Q: Which surface of the target, a YubB ferredoxin-like domain-containing protein from Rodentibacter, does this 72-residue minibinder cover?

A: Its two helices lie across aromatic and nonpolar side chains on strands and loops, bordered by charged residues. All structures and outcomes here come from prediction, and real binding may differ.

Q: The target is: MPNWCQNVLIIECFDEQRALFCKKLFSLDERGQYYLDFGQLVPMPEALLKTTSTFNEHYKLLQMNVHKRFSAKLIKQFIKKCEQKRIRWLAKQCHWTIEHFVYWLEKRPNEQRILNFDVALAKQYVENLTQYGATDWYQWSLANWGCKWNANTDNCFVDIDDGRGIVCEFDTPWSPPEEWFATLCETFSNYQMRLAYFEPGMWFAGELISDTQGGYSSNWIDDSEMKTFILREFHWGFTEEEE

The starting binder, our first incumbent, is: ELTEHMLRVLAMLEEMEEEMYEDLEKSSGDDDDGDDDDDDNDERIEQFQALFNFFMRMFRRNQEREEREEEE

In silico complex, binder last:
């Protein structure tokens, strides 16, 4: 269960361009209600949706010059510690290049299981990097949205007719969706937009503010100002305000 | 340029990174309860990657802005 980062997005838009914002920000549920959908502005390639995500970096071995020797240094980097001596011995006895090792491993499902090294997945990751700039859905989300998941709709609130403009409240895992907000500012470059964020588990808060020229600035909130900021920008403060 | 708060964030990230590597060393050598440990380790990696990316981008932007403001 991640620490949920709370976000409040306000877009100062009061004209007919609201329809375009709604198209690029929101999807409709079964009842016709808007919810925030990062994919409308920054769509994940369909081919990545079904990818397996891992934290090992075995694909990087396949990106190297495969005619190079599968050296002790590479074995230390890419092979789990308890198997390194055995693989080093094999590589020395057989005079392995990287290509030799990968071919040997590809033909041996038992060794792939023992080493936790899926050759087919590593090859897929290399292809995905070439085609989409990311190995899998998780790495793509981090690079293109700035967070693991699309906006959490369980606590999502959307009001397109607020007196401040379009207002959207939503949660993201761990941190705000900075890359998505960057794309929003780039796409709607002449609108004032602000994303206020607060993560209570790690106790940080701040705001991202469009510069109306396609970029944005980032303002970190000092600890001494946190309570005032939270009270002003988030529902939290109202439950603790009576003293 | 490095405020007291940036130093706190950097210390937090360093501590998280150390905890992440410690967990990875455990999973590489022992798998008695690896299923549960793998899930917890995955969340620590995810948290570190999210916070590292976010704060490092923030630090870079602040440095670039300060450099532009110092130009004549």
């Amino acid at each position: 269960m991640p620490n949920w980062c709370q976000n409040v997005l306000i877009i100062e838009c009061f004209d007919e361009q609201r329809a375009l914002f709604c198209k690029k920000l929101f999807s409709l549920d079964e009842r016709g209600q808007y919810y925030l959908d990062f994919g409308q502005l920054v769509p994940m390639p369909e081919a990545l949706l079904k990818t397996t995500s891992t934290f090992n970096e075995h694909y990087k071995l396949l990106q190297m010059n495969v005619h190079k020797r599968f050296s002790a240094k590479l074995i230390k980097q890419f092979i789990k510690k308890c198997e390194q001596k055995r693989i080093r011995w094999l590589a020395k006895q057989c005079h392995w290049t990287i290509e030799h090792f990968v071919y040997w491993l590809e033909k041996r499902p038992n060794e792939q299981r023992i080493l936790n090294f899926d050759v087919a997945l590593a090859k897929q990751y290399v292809e995905n990097l070439t085609q989409y700039g990311a190995t899998d859905w998780y790495q793509w989300s981090l690079a293109n949205w700035g967070c693991k998941w699309n906006a959490n709709t369980d606590n999502c609130f959307v009001d397109i007719d607020d007196g401040r403009g379009i207002v959207c409240e939503f949660d993201t895992p761990w941190s705000p969706p900075e890359e998505w907000f960057a794309t929003l500012c780039e796409t709607f470059s002449n609108y004032q937009m602000r994303l206020a964020y607060f993560e209570p588990g790690m106790w940080f808060a701040g705001e991202l503010i469009s510069d109306t020229q396609g970029g944005y600035s980032s303002n970190w909130i000092d600890d001494s100002e946190m309570k005032t900021f939270i009270l002003r920008e988030f529902h939290w403060g109202f439950t603790e305000e009576e003293e | 340029e490095l405020t007291e708060h940036m130093l706190r964030v950097l210390a937090m990230l360093e501590e998280m990174e150390e905890e992440m590597y410690e967990d990875l060393e455990k999973s590489s050598g022992d798998d008695d309860d690896g299923d549960d440990d793998d899930d917890d380790n995955d969340e620590r990696i995810e948290q570190f990657q999210a916070l590292f990316n976010f704060f490092m981008r923030m630090f870079r932007r602040n440095q670039e802005r300060e450099e532009r403001e110092e130009e004549e």

Mutations are always in the binder, and the residues they contact are the target's. Rate H5T/I45N/A50L/M58Y: helps, hurts, or neutral? H5 rests against W220 and D223, I45 against target F55, A50 against W174 and M58 against W220.

A: It hurts badly, by prediction. No reliable pose emerges. Larger side chains at 50 and 58 may crowd the tryptophans, but no mutation can be singled out.

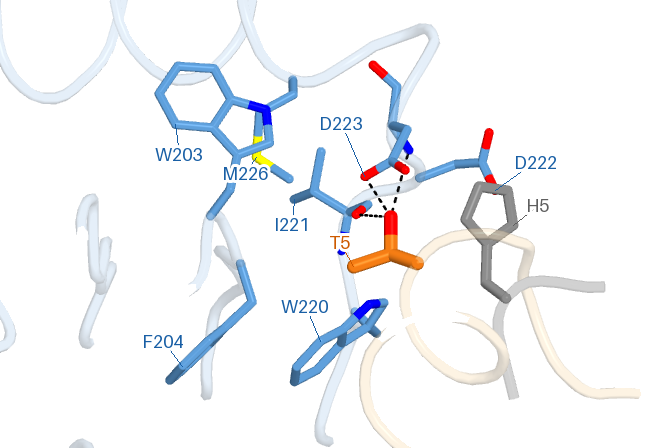
H5T near target W220 and D223, with the old side chain gray, the new one orange and target residues blue. Each close-up shows one of several predicted models, with close polar atoms joined by dashes; only those that persist from model to model count as bonds in the text.

Q: Is F54K an upgrade for binding? F54 nestles among S175, P176, E178 and Y197.

A: No, it's a large predicted downgrade, with no convincing placement. Lysine probably cannot replace the ring's broad contact with proline and tyrosine, even with E178 nearby.

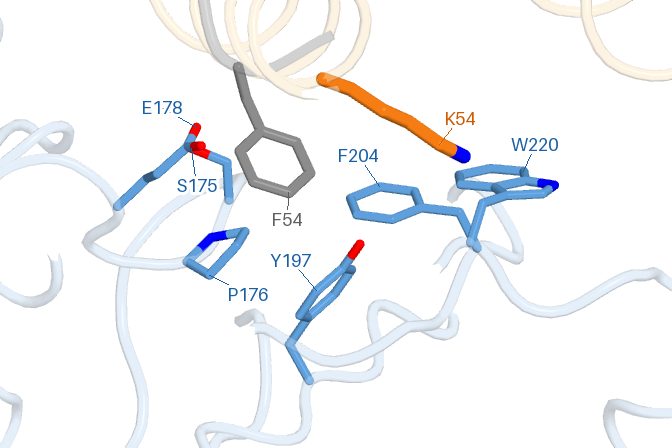
F54K laid onto the earlier pose, among target P176, E178 and Y197.

Q: Evaluate D42N/Q47F/F55V/R61A: better, worse, or equivalent? D42 touches target F55, Q47 touches W174, binder F55 meets F204 and W220, and R61 pairs with E178 and hydrogen-bonds to Y216.

A: A far worse binder in the model, with no dependable pose. Valine may leave a gap against the aromatics, though the mutations share the blame.

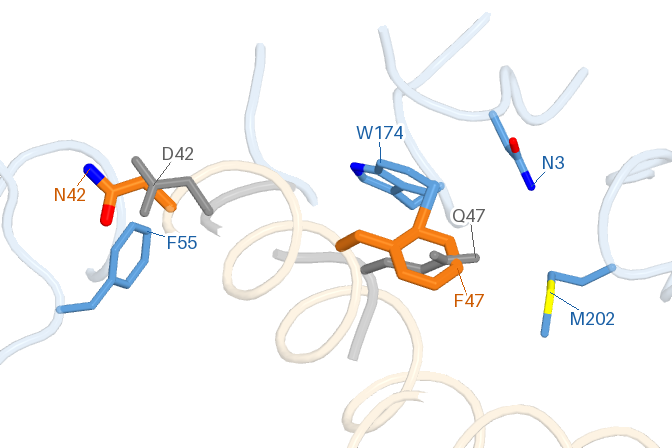
Q47F and D42N with target W174 and F55.

Q: Does H5I/Q49W bind less well than the incumbent? H5 lies against W220 and D223, and Q49 hydrogen-bonds to Y138.

A: Yes, much less well is the prediction, and the pose is uncertain. Replacing either polar side chain with a greasier one could be responsible.

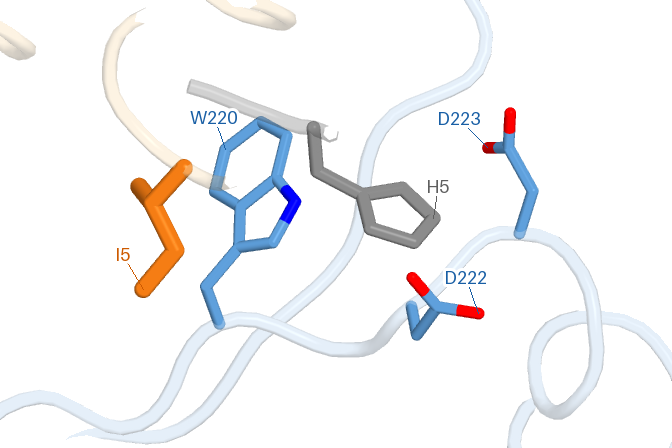
H5I beside target W220, D222 and D223.

Q: Does H5Q/M12K improve recognition? Besides H5's contacts with W220 and D223, M12 touches M202.

A: Yes, predicted recognition improves, making this the incumbent. Q5 meets F204 and hydrogen-bonds to the backbone of A205 and I221, while K12 keeps the M202 contact. Those bonds plausibly help, although neither mutation is isolated.

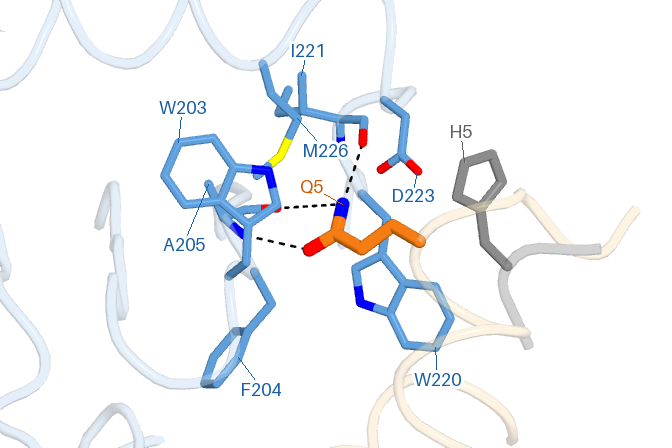
H5Q near target F204, A205 and I221.

Q: Rate Q47A/N53D. Q47 leans on W174, and N53 grazes E178.

A: It is expected to hurt greatly, leaving no trustworthy pose. Alanine may cover too little of W174, or aspartate may repel E178.

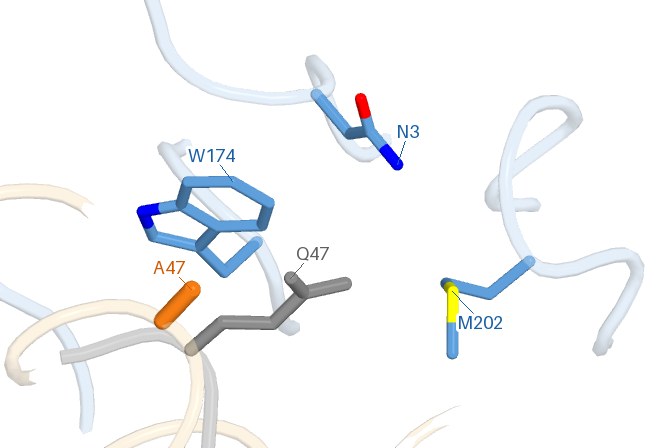
Q47A beside target W174 and M202.

Q: Is E4Q/R65H an upgrade? E4 sits near the similarly charged D223, and R65 brushes S217 and S218.

A: No, the model calls it a sideways move, so the incumbent stays. Q4 only skims D223, and H65 has no lasting contact. Both positions seem peripheral.

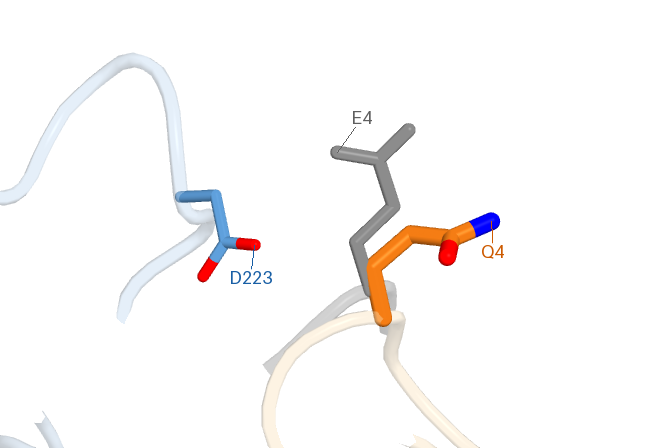
E4Q beside target D223.

Q: Evaluate Q5F/M58T/N62L/R65N. Q5 touches F204 and bonds to the A205 and I221 backbone, and M58 contacts E178, Y216 and W220. N62 grazes S218, as does R65, which also brushes S217.

A: A worse binder, as computed. F5, T58 and L62 all gather on W220, while N65 has no stable partner. That packing may not repay the lost hydrogen bonds and methionine's reach.

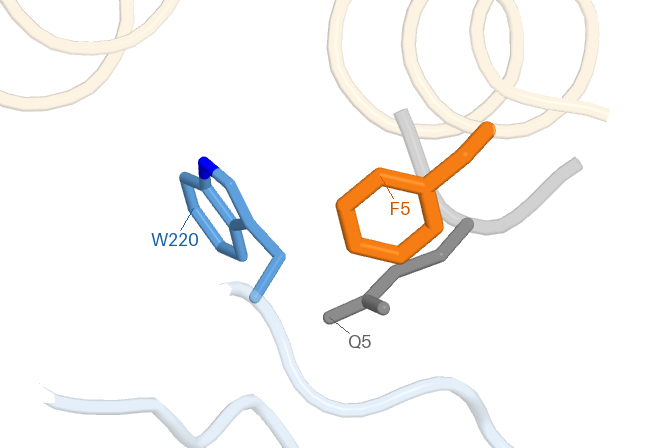
Q5F by target W220, with the old binder laid onto the new pose.

Q: Does S28F/R61I bind less well? Binder loop residue S28 skims K81, while R61 lies against Y216 and hydrogen-bonds to its side chain and backbone.

A: No, about as well by prediction, and the incumbent stands. F28 remains marginal, and I61 still rests on Y216. New contacts, from M58 to L208 and F59 to W220, may offset the missing bonds.

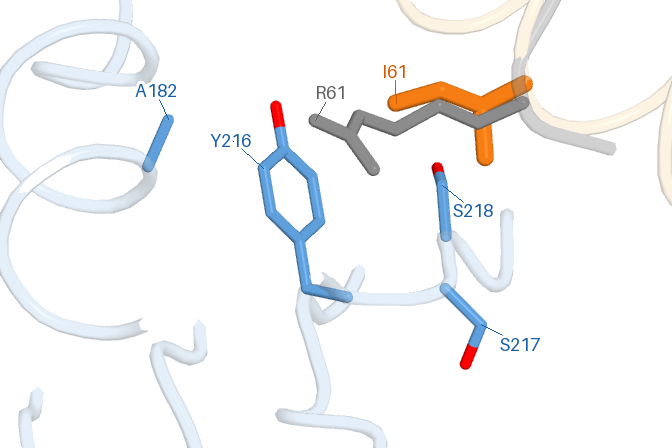
R61I beside target Y216, S217 and S218.

Q: Does T3G/M6Y/A50M/R65A improve recognition? T3 grazes W220 and D222, M6 sits on W220, A50 on W174, and R65 brushes S217 and S218.

A: No, modelled recognition worsens sharply. G3 and A65 lack steady contacts, and Y6 hardly reaches W220. M50 adds Y138 and L142, but binder D42 and I45 leave target F55, and Q49 loses its Y138 bond. The bulkier methionine may wedge that end away.

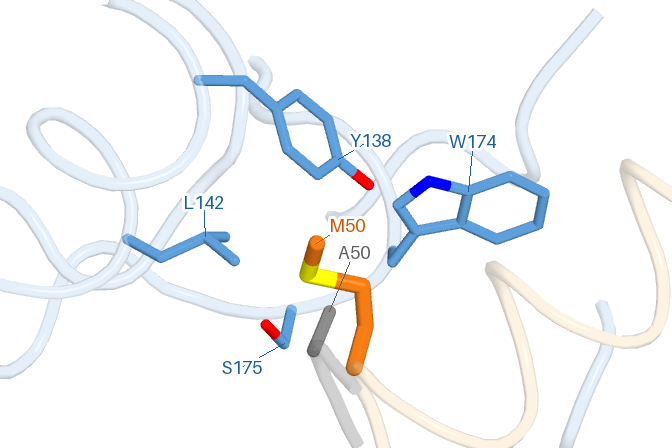
A50M among target Y138, L142 and W174.

Q: Rate S28L/L51W/F54Q/F55Y. S28 skims K81, L51 touches M202 and F204, F54 meets S175, P176, E178 and Y197, and binder F55 meets F204 and W220.

A: It hurts severely in the prediction, with no credible pose. Losing the ring at 54 could suffice, as with F54K, and tryptophan may overfill position 51.

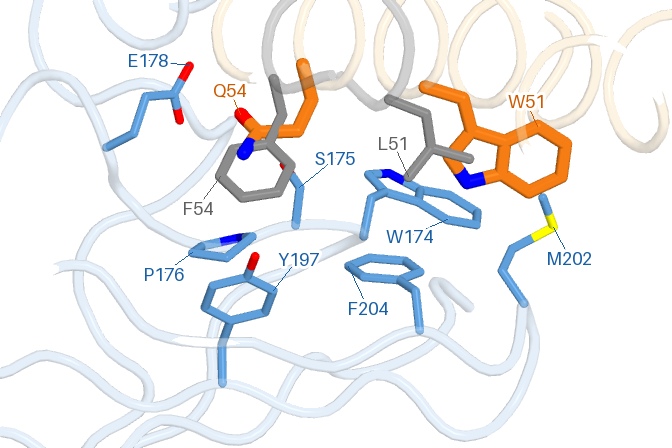
F54Q and L51W laid onto the earlier pose, near target P176, Y197, M202 and F204.

Q: Is V9Y/E43H/E46W/F54I an upgrade? V9 grazes M202 and F204, and E43 bonds to the backbone of target M1. E46 touches target F55 and Y138 and salt-bridges K148, while F54 occupies its site by P176 and Y197.

A: No, it's a steep computed downgrade, without a settled pose. Nonpolar character alone may be insufficient at 54, but the other mutations cloud that inference.

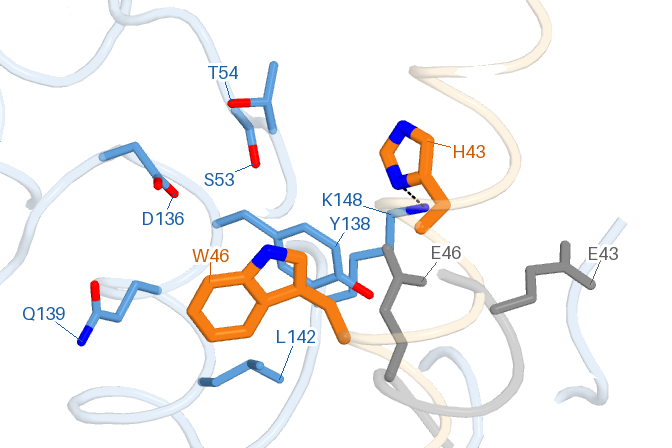
E46W and E43H near target T54, Y138 and K148.

Q: Evaluate R57D/R65Y. R57 lies against E178 and salt-bridges E179, and R65 brushes S217 and S218.

A: A much worse binder is expected, and the model cannot place it confidently. Aspartate facing the glutamates is the likelier cause, given how little R65 touches.

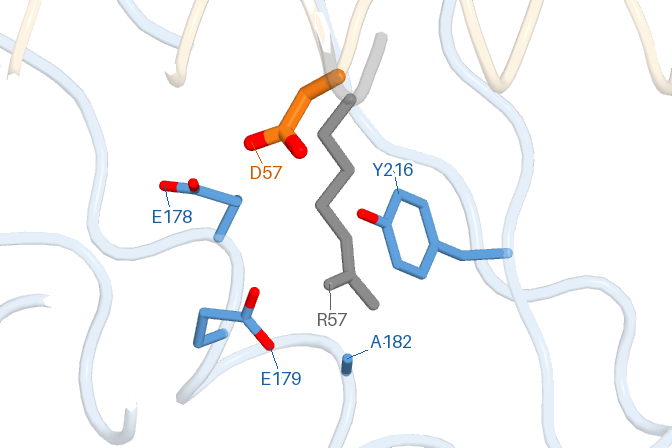
R57D laid onto the earlier pose, beside target E178 and E179.

Q: Does S28K/R65D bind less well? S28 skims K81, and R65 skims S217 and S218.

A: No, predicted binding is about the same, so neither is kept. K28 only grazes K81, and D65 finds no steady partner. Charge seems to matter little at these edges.

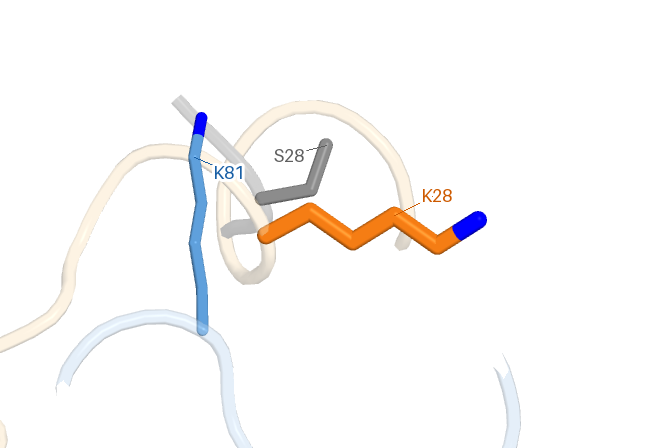
S28K near target K81.

Q: Does D42N/I45K/E46Q/Q47K improve recognition? D42, I45 and E46 touch target F55, E46 also meets Y138 and salt-bridges K148, and Q47 rests on W174.

A: Yes, computed recognition improves, and all four carry forward. N42 adds a hydrogen bond to the S53 backbone. Q46 bonds to K148 and, through its backbone, to Y138, and also reaches W174. K45 and K47 retain the aromatic contacts, probably through their long carbon chains. Elsewhere, Q5 shifts toward W220 and D223. Less negative charge may suit this acidic target, but the credit is shared.

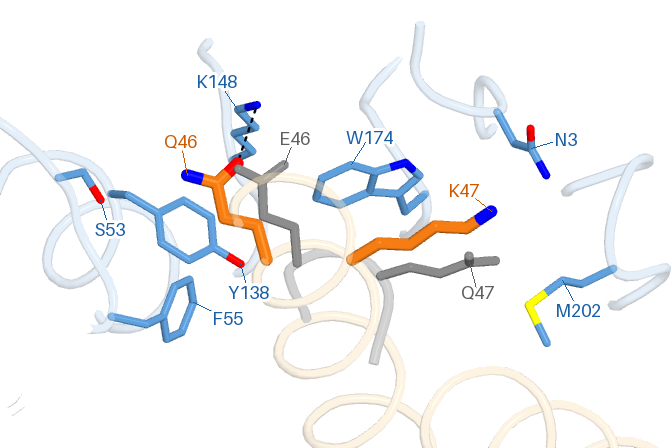
E46Q and Q47K with target F55, Y138, K148 and W174.

Q: Rate Q5S. Q5 now touches W220 and D223, hydrogen-bonding to D223 and the I221 backbone.

A: It helps, by prediction, and becomes the incumbent. S5 hydrogen-bonds to W220 and D222, its backbone also bonds to D222, and binder T3 joins in on that aspartate. A small polar side chain probably lets the start of the first helix settle against D222.

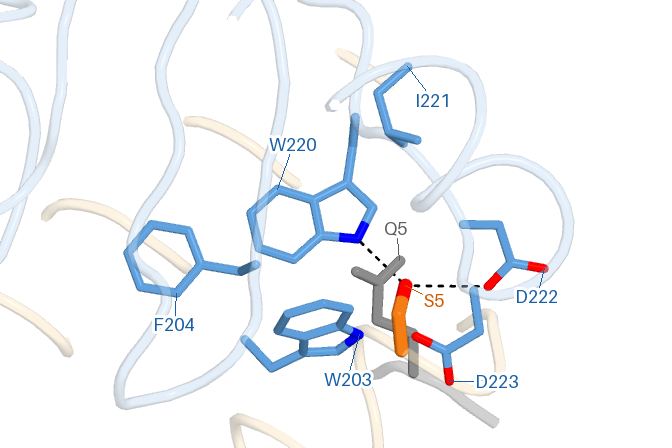
Q5S beside target W220, D222 and D223.

Q: Is D31G an upgrade? D31, in the binder's loop, has no consistent target contact.

A: No, it's a predicted sideways move and is not kept. G31 has no steady contact either, so there is probably little to gain or lose.

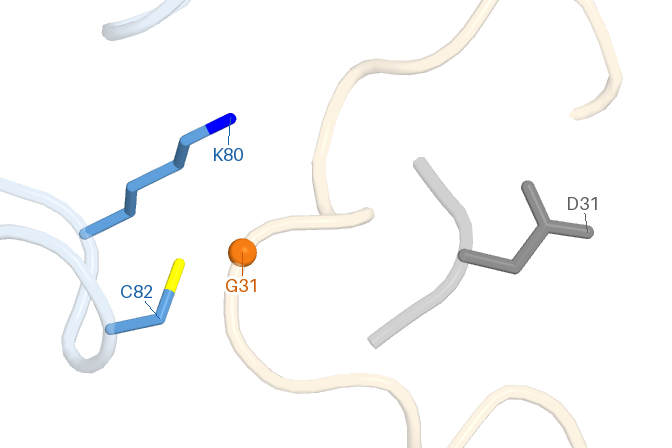
D31G near target K80 and C82, with the old binder laid onto the new pose.

Q: Which design is best overall?

A: The one carrying H5S/M12K/D42N/I45K/E46Q/Q47K, predicted to bind far better than the start, with a confidently modelled interface.

Its sequence is: ELTESMLRVLAKLEEMEEEMYEDLEKSSGDDDDGDDDDDDNNERKQKFQALFNFFMRMFRRNQEREEREEEE

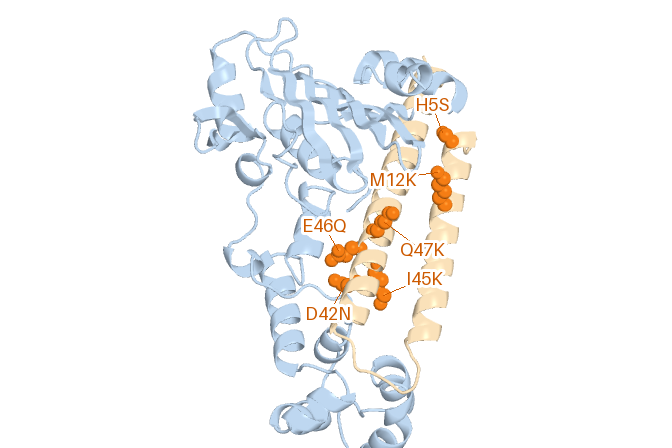
The final complex, target pale blue and binder pale orange, with side chains that differ from the start as orange spheres.

Q: What does this target want from a binder?

A: The predictions favor a nonpolar center on the second helix. Binder F54 against P176 and Y197 has the clearest support. Binder A50, L51, F55 and M58 cover W174, M202, F204, W220 and Y216, though they were only changed in groups.

Around that center, they favor polar partners: serine at binder position 5 for W220 and D222, arginine at 57 for E178 and E179, and, as a set, amides at 42 and 46 with lysines at 45 and 47 along target F55, Y138, K148 and W174. Binder positions 28, 31 and 65 appear tolerant.

They disfavor losing the ring at 54 and, less certainly, acids facing E178 and E179, extra bulk at 50 or 51, and greasy side chains at 5.